# Reshaping a minibinder for an immunoglobulin V-set protein

The target is an immunoglobulin V-set domain-containing protein from Orectolobiformes.

Target sequence: MAAGTALILNHLLLLLWIDQLQALSSKTLLMTGVRGGGVTFPGGPKRNPDSIEWTFRRTAGGDSTNICNWYRNNAVDCTAAYGRRVRLHLNGSLTIQDLRIADSGWYHITIVYGWFDFYKKNIRLQIRGE

Starting binder sequence: PHISADQLENMYKKLQRSKLSEDLRKKLSEKFILFYNRLVEARKEDGDANEIYVTEEEYDEVMKLIAEADKYIEEQEKKNQ

Here is the predicted structure of the unmutated complex.
């Protein structure tokens, strides 16, 4: 009884704590693009990943949405909202074409290579009119 | 050796996503909770703590369990083709 209760409480605290850790990250790559053009976000180290996940947030603290996910032995799964504008590459890089002002925001990649072996990056994208 | 907050987060996600035997899931979950609680205690002293110290024995033990888990997952994938 007590051990099970402690485990459940610790999991809830972990979720809150993970949010705090992500907010404390200071290393963000700044990128710009032009409306109608394209951008390619860098991927991670060249190794054999188990998974690659890209998410988007309009604001740093806002809701995140999935862009593309890939898991070993599965097909790439990209949100229909981007249609054919988005392409996920094997090294984790992400290309977005036909850029729109609404594509401005925060992009986050997680690549997992093992249980304690991963790569994470935040990218702030700003799209300008011509 | 050190285990970072990001490593613990990834361990948690891997535990949730992986198909493991009941025994392996229990053992790895117990290691995760031990390390997570240690980081919680560290953050009571330093709110910006992003890693914990573990002994070589503790690190070797969890890495051995991880190796067993990876072998089990690989064997399950062979069965499912």
């Amino acid at each position: 009884m007590a051990a099970g209760t402690a485990l459940i409480l610790n999991h809830l605290l972990l979720l809150l704590w993970i949010d705090q850790l992500q907010a404390l990250s200071s290393k963000t790559l700044l990128m710009t693009g032009v409306r109608g053009g394209g951008v390619t976000f860098p991927g991670g180290p060249k190794r054999n990943p188990d998974s690659i996940e890209w998410t988007f947030r309009r604001t740093a603290g806002g809701d995140s949405t999935n862009i593309c996910n890939w898991y070993r032995n599965n097909a790439v799964d990209c949100t229909a909202a981007y249609g054919r504008r988005v392409r996920l590459h094997l090294n984790g890089s992400l290309t977005i074409q036909d850029l729109r002002i609404a594509d401005s925001g925060w992009y986050h990649i997680t690549i997992v290579y093992g249980w304690f072996d991963f790569y994470k990056k935040n990218i702030r994208l700003q799209i300008r009119g011509e | 050796p050190h285990i970072s907050a990001d490593q613990l987060e990834n361990m948690y996600k891997k535990l949730q996503r992986s198909k493991l035997s009941e025994d392996l899931r229990k053992k790895l979950s117990e290691k995760f909770i031990l390390f997570y609680n240690r980081l919680v205690e560290a953050r009571k002293e330093d709110g910006d703590a992003n890693e914990i110290y573990v002994t070589e024995e503790e690190y070797d033990e969890v890495m051995k369990l991880i190796a067993e888990a990876d072998k089990y997952i690989e064997e399950q994938e062979k069965k499912n083709q």

Every structure and binding outcome here comes from computation rather than experiment.

## The first helix and the target's aromatic loop

The first design carries K14S/Y36F and is predicted to bind more weakly than the start. In the starting binder, K14 on the first helix forms a salt bridge with target D50 and leans against target W115, while Y36 on the second helix meets target L13 and W17. The variant cannot be placed reliably on the target. Serine lacks lysine's charge and reach, a plausible cause, though the two changes are not separated.

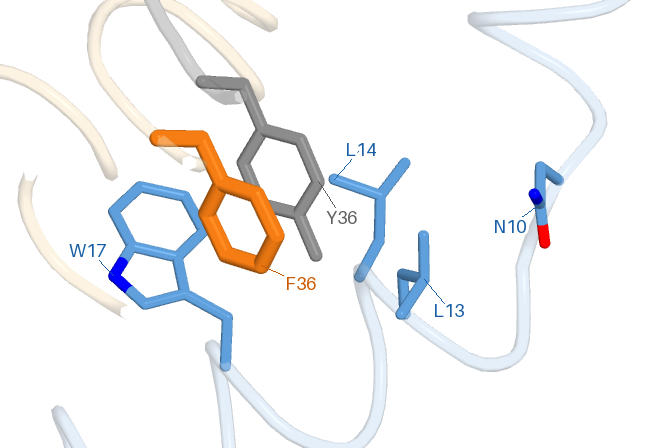
Y36F beside target L13, L14 and W17, with the old side chain in gray, the new one in orange and target residues in blue. These views use one predicted model apiece and draw its polar contacts as dashes; the text goes by what most predictions agree on, which may be fewer bonds.

For N10R/N37T, binding is expected to fall. Binder N10 lies against target V112 and F118 and hydrogen-bonds to the backbone of target G114 and W115, whereas binder N37 has no lasting contact. Again no dependable arrangement emerges. A long, charged arginine may fit poorly against this largely nonpolar patch.

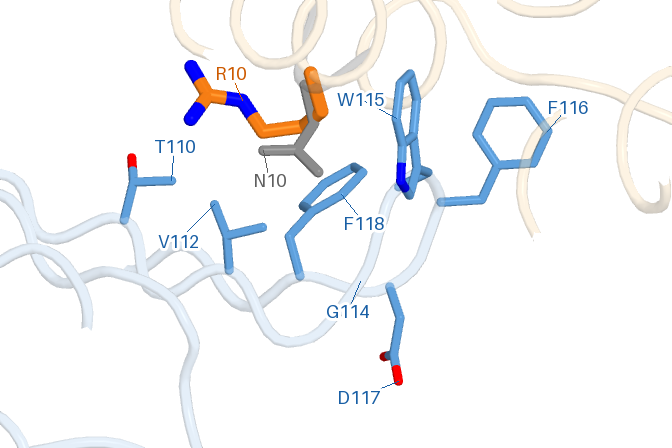
N10R with target V112, G114, W115 and F118.

The M11N/Y59W substitutions greatly enhance predicted affinity, and this becomes the working design. Like methionine, binder N11 rests against target W115 and F116, but its amide adds a hydrogen bond to the F116 backbone. On the third helix, binder W59 touches F116 as tyrosine did. The binder shifts: its R17 gains a hydrogen bond to target S51 and its F32 reaches target W115, while its N10 gives up its backbone bonds. The new bond at N11 is an appealing explanation, but either change could contribute.

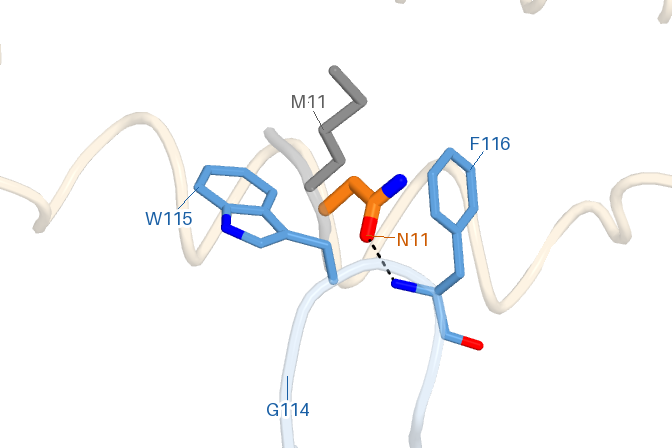
M11N next to target G114, W115 and F116.

Swapping in K14D/S29R is predicted to leave a much weaker binder than the working design, with no trustworthy placement on the target. Binder S29, on the second helix, had no regular partner, but K14 paired with target D50. Aspartate would replace that attraction with repulsion between two negative charges, which seems the likelier problem.

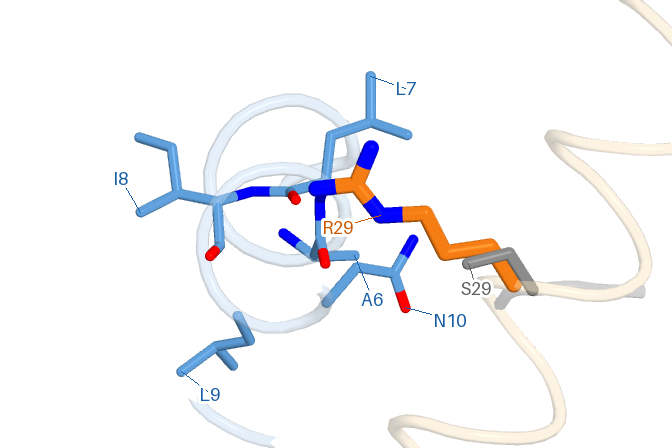
S29R, with the variant laid onto the earlier design's pose, near target residues A6 through N10.

L8F/Y36F destabilizes the modelled complex. Binder position 8 goes from having no consistent contact to grazing target I18, and the ring at binder position 36 moves from target W17 to L14. Elsewhere, binder Q7 loses its hydrogen bond to the target F116 backbone, and binder R17 loses its bond to target S51. The marginal new hydrophobic contact apparently does not make up for them.

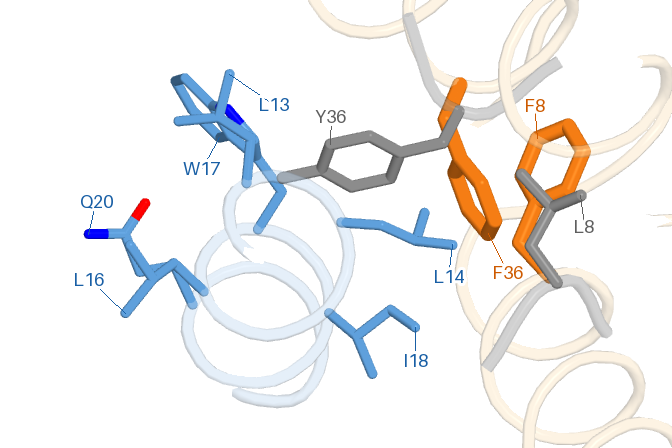
Y36F and L8F with target L13, L14, W17 and I18.

## Charges and rings along the first helix

With Q7E/K14R, the binder is computed to bind far more weakly than the working design. Binder R14 preserves lysine's salt bridge to target D50 and its contacts with G114 and W115. Binder E7 still lies against target F116 and F118 but loses the backbone hydrogen bond, and the bond from binder R17 to target S51 also goes. Glutamine can donate a hydrogen bond and charged glutamate cannot, which casts suspicion on Q7E without clearing the bulkier arginine.

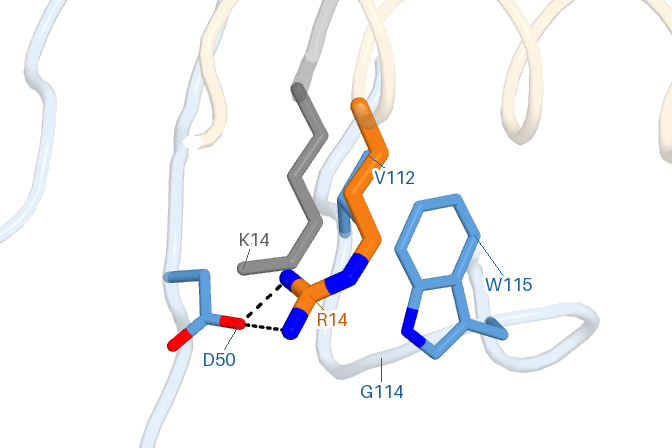
K14R with target D50, V112, G114 and W115.

For D6E/Y12F, the prediction is a drop in binding. Binder D6 forms a salt bridge with target K120; glutamate, one carbon longer, keeps only the contact with target F118. Binder position 12 trades target L14 for target L15, and the whole binder shifts, losing its R17 bond to target S51. Keeping a charge does not guarantee keeping its salt bridge.

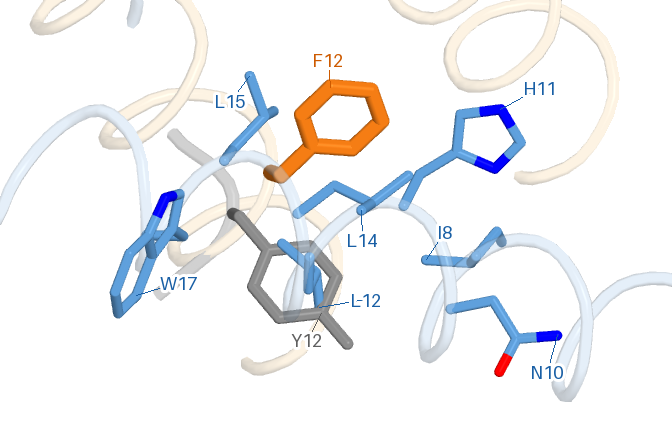
Y12F near target H11, L14 and L15.

The L15F/K26M changes reduce predicted affinity. Binder F15 meets target W115 as leucine did, while M26 on the binder's second helix loses lysine's faint touch on target A3. Binder F32 gains contact with target F116, but binder M63 loses it, and binder N10 parts from target V112. The larger ring may disturb neighboring packing, though the contacts offer no clear cause.

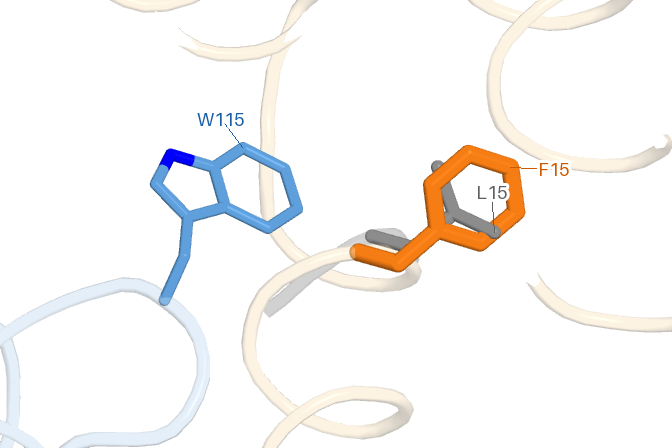
L15F beside target W115.

## Across the helical bundle

Introducing Q7M/R43Y/D70M is expected to give a far weaker binder, and its position on the target becomes uncertain. Binder Q7 hydrogen-bonded to the target F116 backbone and binder D70 to target W115, while binder R43 had no persistent contact in the working design. Methionine is a poor substitute for either polar group, so the design probably loses anchors on both aromatic residues at once.

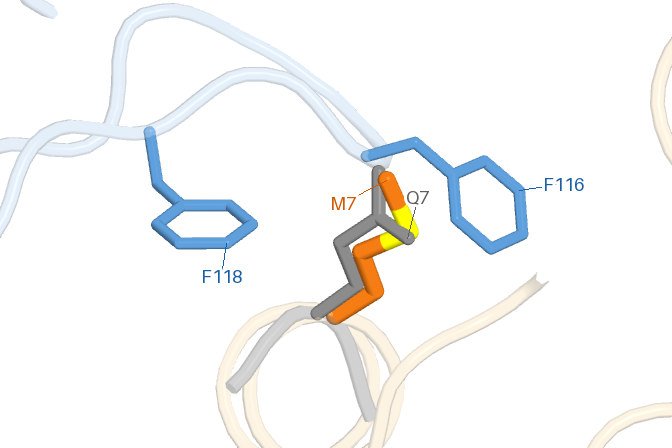
Q7M with target F116 and F118.

Y12L/Q76E stabilizes the predicted complex, and both changes join the working design. Binder L12 sits against target L14 just as tyrosine did, and position 76 on the binder's third helix has no stable target contact before or after. The design sheds an aromatic ring and adds a negative charge, but the contacts do not explain the gain.

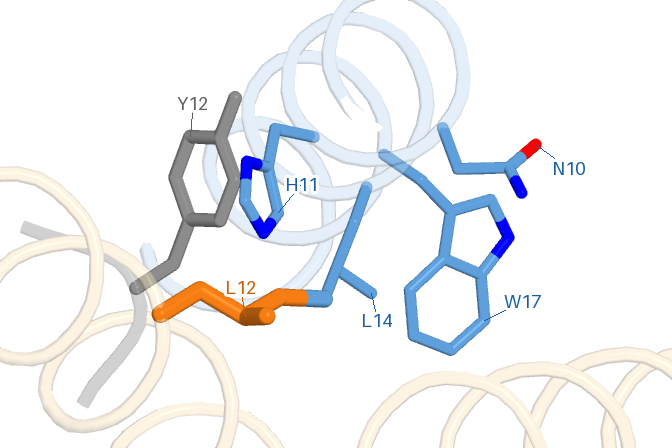
Y12L near target H11, L14 and W17.

The next design, N10L/Y36E/W59M, is predicted to bind more strongly than the working design and replaces it. Binder L10 keeps asparagine's contacts with target V112 and F118 and extends to T110, a strand surface that suits a nonpolar side chain. Binder E36 gives up tyrosine's light contact with target L13 and W17, and binder M59 only skims target F116. As the binder shifts, its V62 reaches F116 and its K13 loses a salt bridge to target E53. Leucine may help, but the gain belongs to all three changes together.

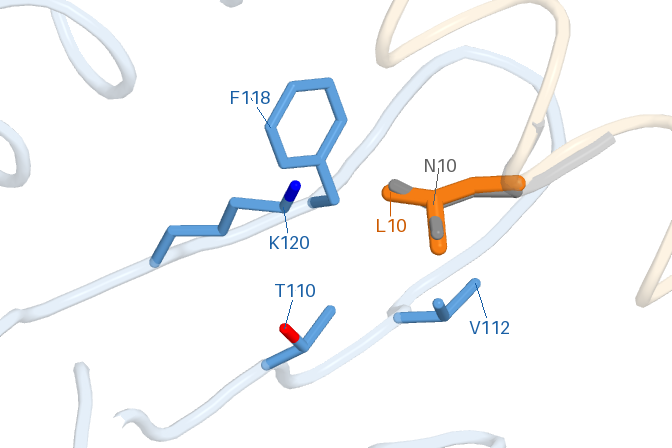
N10L, with the old binder laid onto the new pose, beside target T110, V112, F118 and K120.

For L10N/I66A, binding is expected to hold about level, so the working design keeps L10 and I66. Binder N10 lets go of target T110, and the small A66 retains target W115 but not F116. The binder resettles, restoring its K13 salt bridge to target E53 and bringing its L28 and A69 against target W115. These gains may offset the losses, suggesting that neither larger side chain is indispensable.

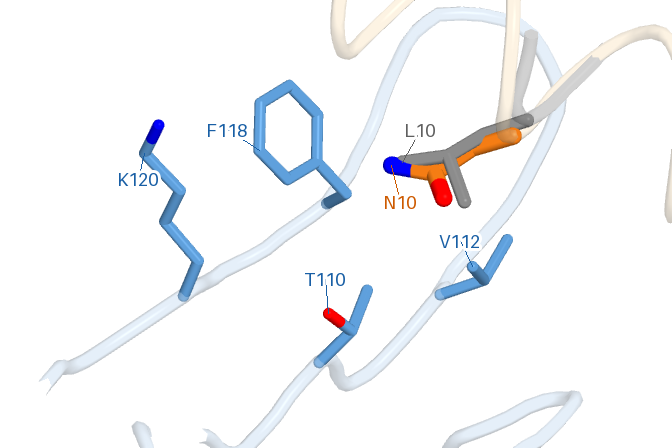
L10N with target T110, V112, F118 and K120.

## Polar contacts around the loop

The R17Q/E77N substitutions sharply reduce computed affinity. In the working design, binder R17 makes a salt bridge with target D50, hydrogen-bonds to S51 and lies along Y71. The shorter, neutral glutamine keeps only the Y71 contact. Binder N77 preserves glutamate's hydrogen bond to target N73, so losing arginine's polar interactions is the more likely cause.

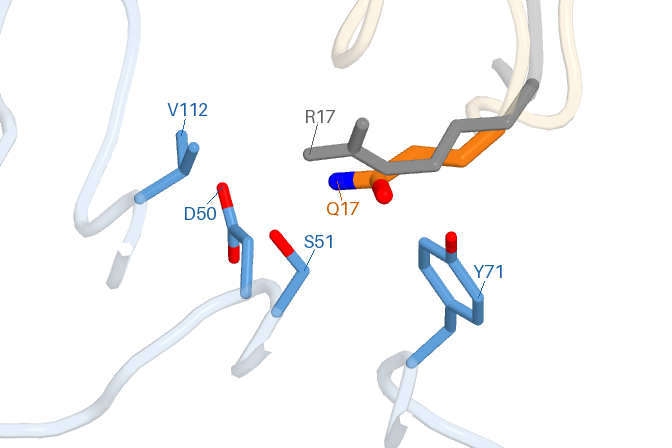
R17Q with target D50, S51 and Y71.

Swapping in Q7M/R17Q/M59Y leaves a much weaker binder in the prediction. Binder M7 still touches target F116 and F118, and binder Q17 still touches target Y71, but the hydrogen bonds and salt bridge from these positions are gone. Binder Y59 loses methionine's slight contact with target F116, and binder D6 separates from target F118. Touching the same residues seems a poor replacement for bonding to them.

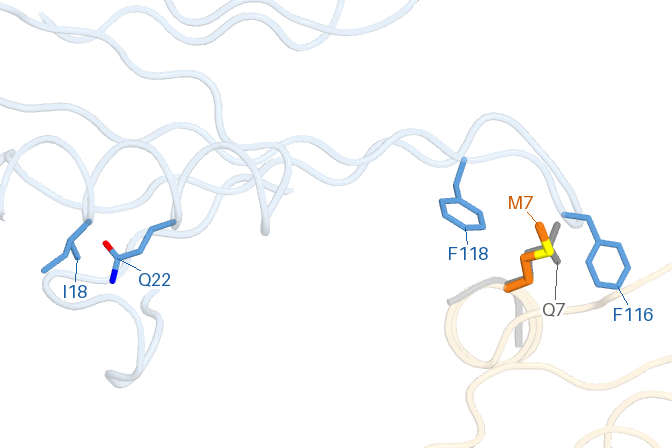
Q7M among target I18, Q22, F116 and F118.

## The binder's N-terminal end and target F116

P1Y/S4D strongly destabilizes the modelled complex. Neither new residue on the binder's opening strand holds a target contact, and of the originals only S4 brushed target F118. Farther along, binder Q7 loses its bond to the target F116 backbone, and binder D6 and M63 lose packing, despite new contacts from binder K13, L28 and F32. The harm looks indirect, perhaps through altered seating of the first helix.

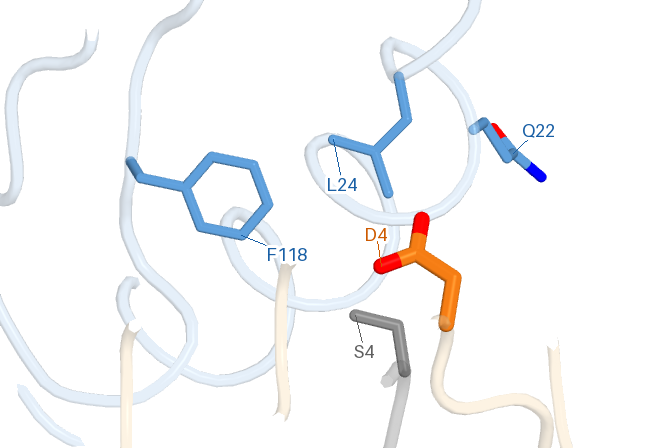
S4D near target Q22, L24 and F118.

The design with I3A/N11D is predicted to bind more weakly than the working design. Binder D11 keeps asparagine's contacts with target W115 and F116, including the backbone hydrogen bond. Binder A3 no longer reaches F116, although binder F32 now does. Losing isoleucine's nonpolar cover is a reasonable explanation, but placing a charge beside the aromatic rings could also be costly.

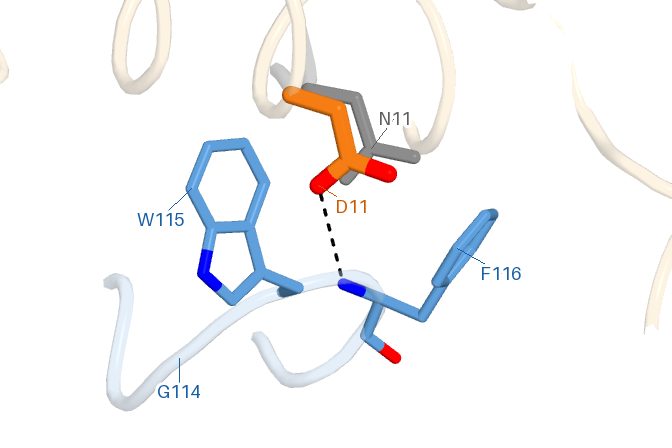
N11D next to target G114, W115 and F116.

For Q7K/N11M, binding is expected to fall steeply. Both binder positions still touch target F116, but neither hydrogen-bonds to its backbone, and M11 also loses target W115. Binder L10 slips from target T110, and binder R17 loses its bond to target S51. This fits the idea that the two amides hold the first helix in register with the loop.

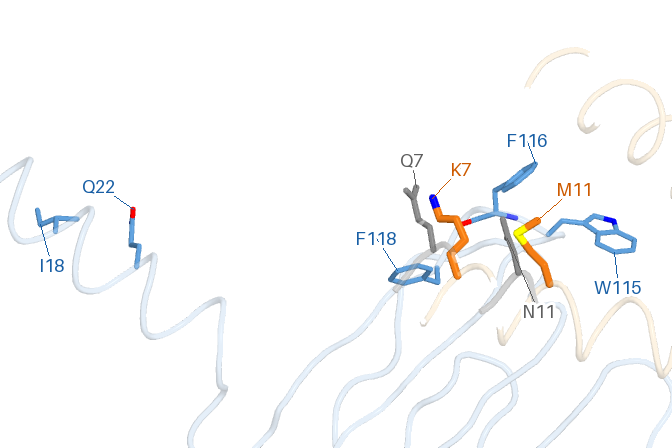
Q7K and N11M with target W115, F116 and F118.

## What this target wants from a binder

The best design overall is the one produced by N10L/Y36E/W59M. Relative to the start it carries N10L/M11N/Y12L/Y36E/Y59M/Q76E, and it is predicted to bind far more strongly, through a confidently modelled interface.

Final binder sequence: PHISADQLELNLKKLQRSKLSEDLRKKLSEKFILFENRLVEARKEDGDANEIYVTEEEMDEVMKLIAEADKYIEEEEKKNQ

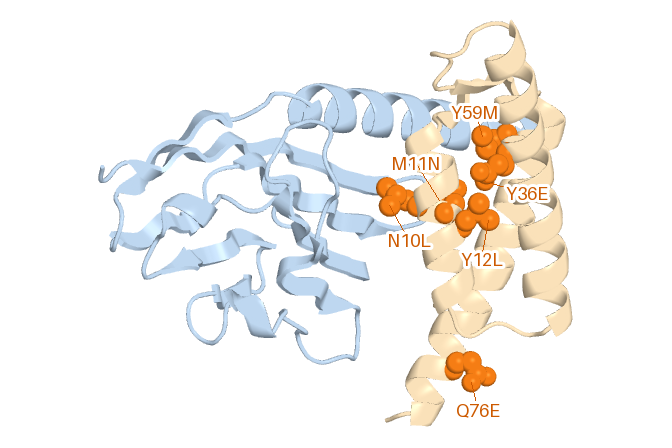
The whole final complex, with the target in pale blue, the binder in pale orange and side chains that differ from the start as orange spheres.

The predictions favor a nonpolar cradle around target W115 and F116, built from binder I3, L15, F32, V62, M63 and I66. Within it, they favor the amides of binder Q7 and N11, both bonded to the target F116 backbone. Leucine suits binder position 10, over target T110, V112 and F118, although asparagine does about as well when paired with I66A.

Around that core, the favored design matches charges: binder D6 faces target K120, and binder K14 and R17 face target D50. Binder D70 and E77 add hydrogen bonds to target W115 and N73, respectively. Aromatic rings at binder positions 12, 36 and 59 appear dispensable.

The predictions disfavor designs that replace binder Q7, remove the positive charge at 14 or 17, put arginine at 10, lengthen D6 or alter the opening strand. Because changes always come in groups, each of these lessons is an inference. The most consistent is that a substitute should preserve a side chain's hydrogen bonds to the target as well as its packing.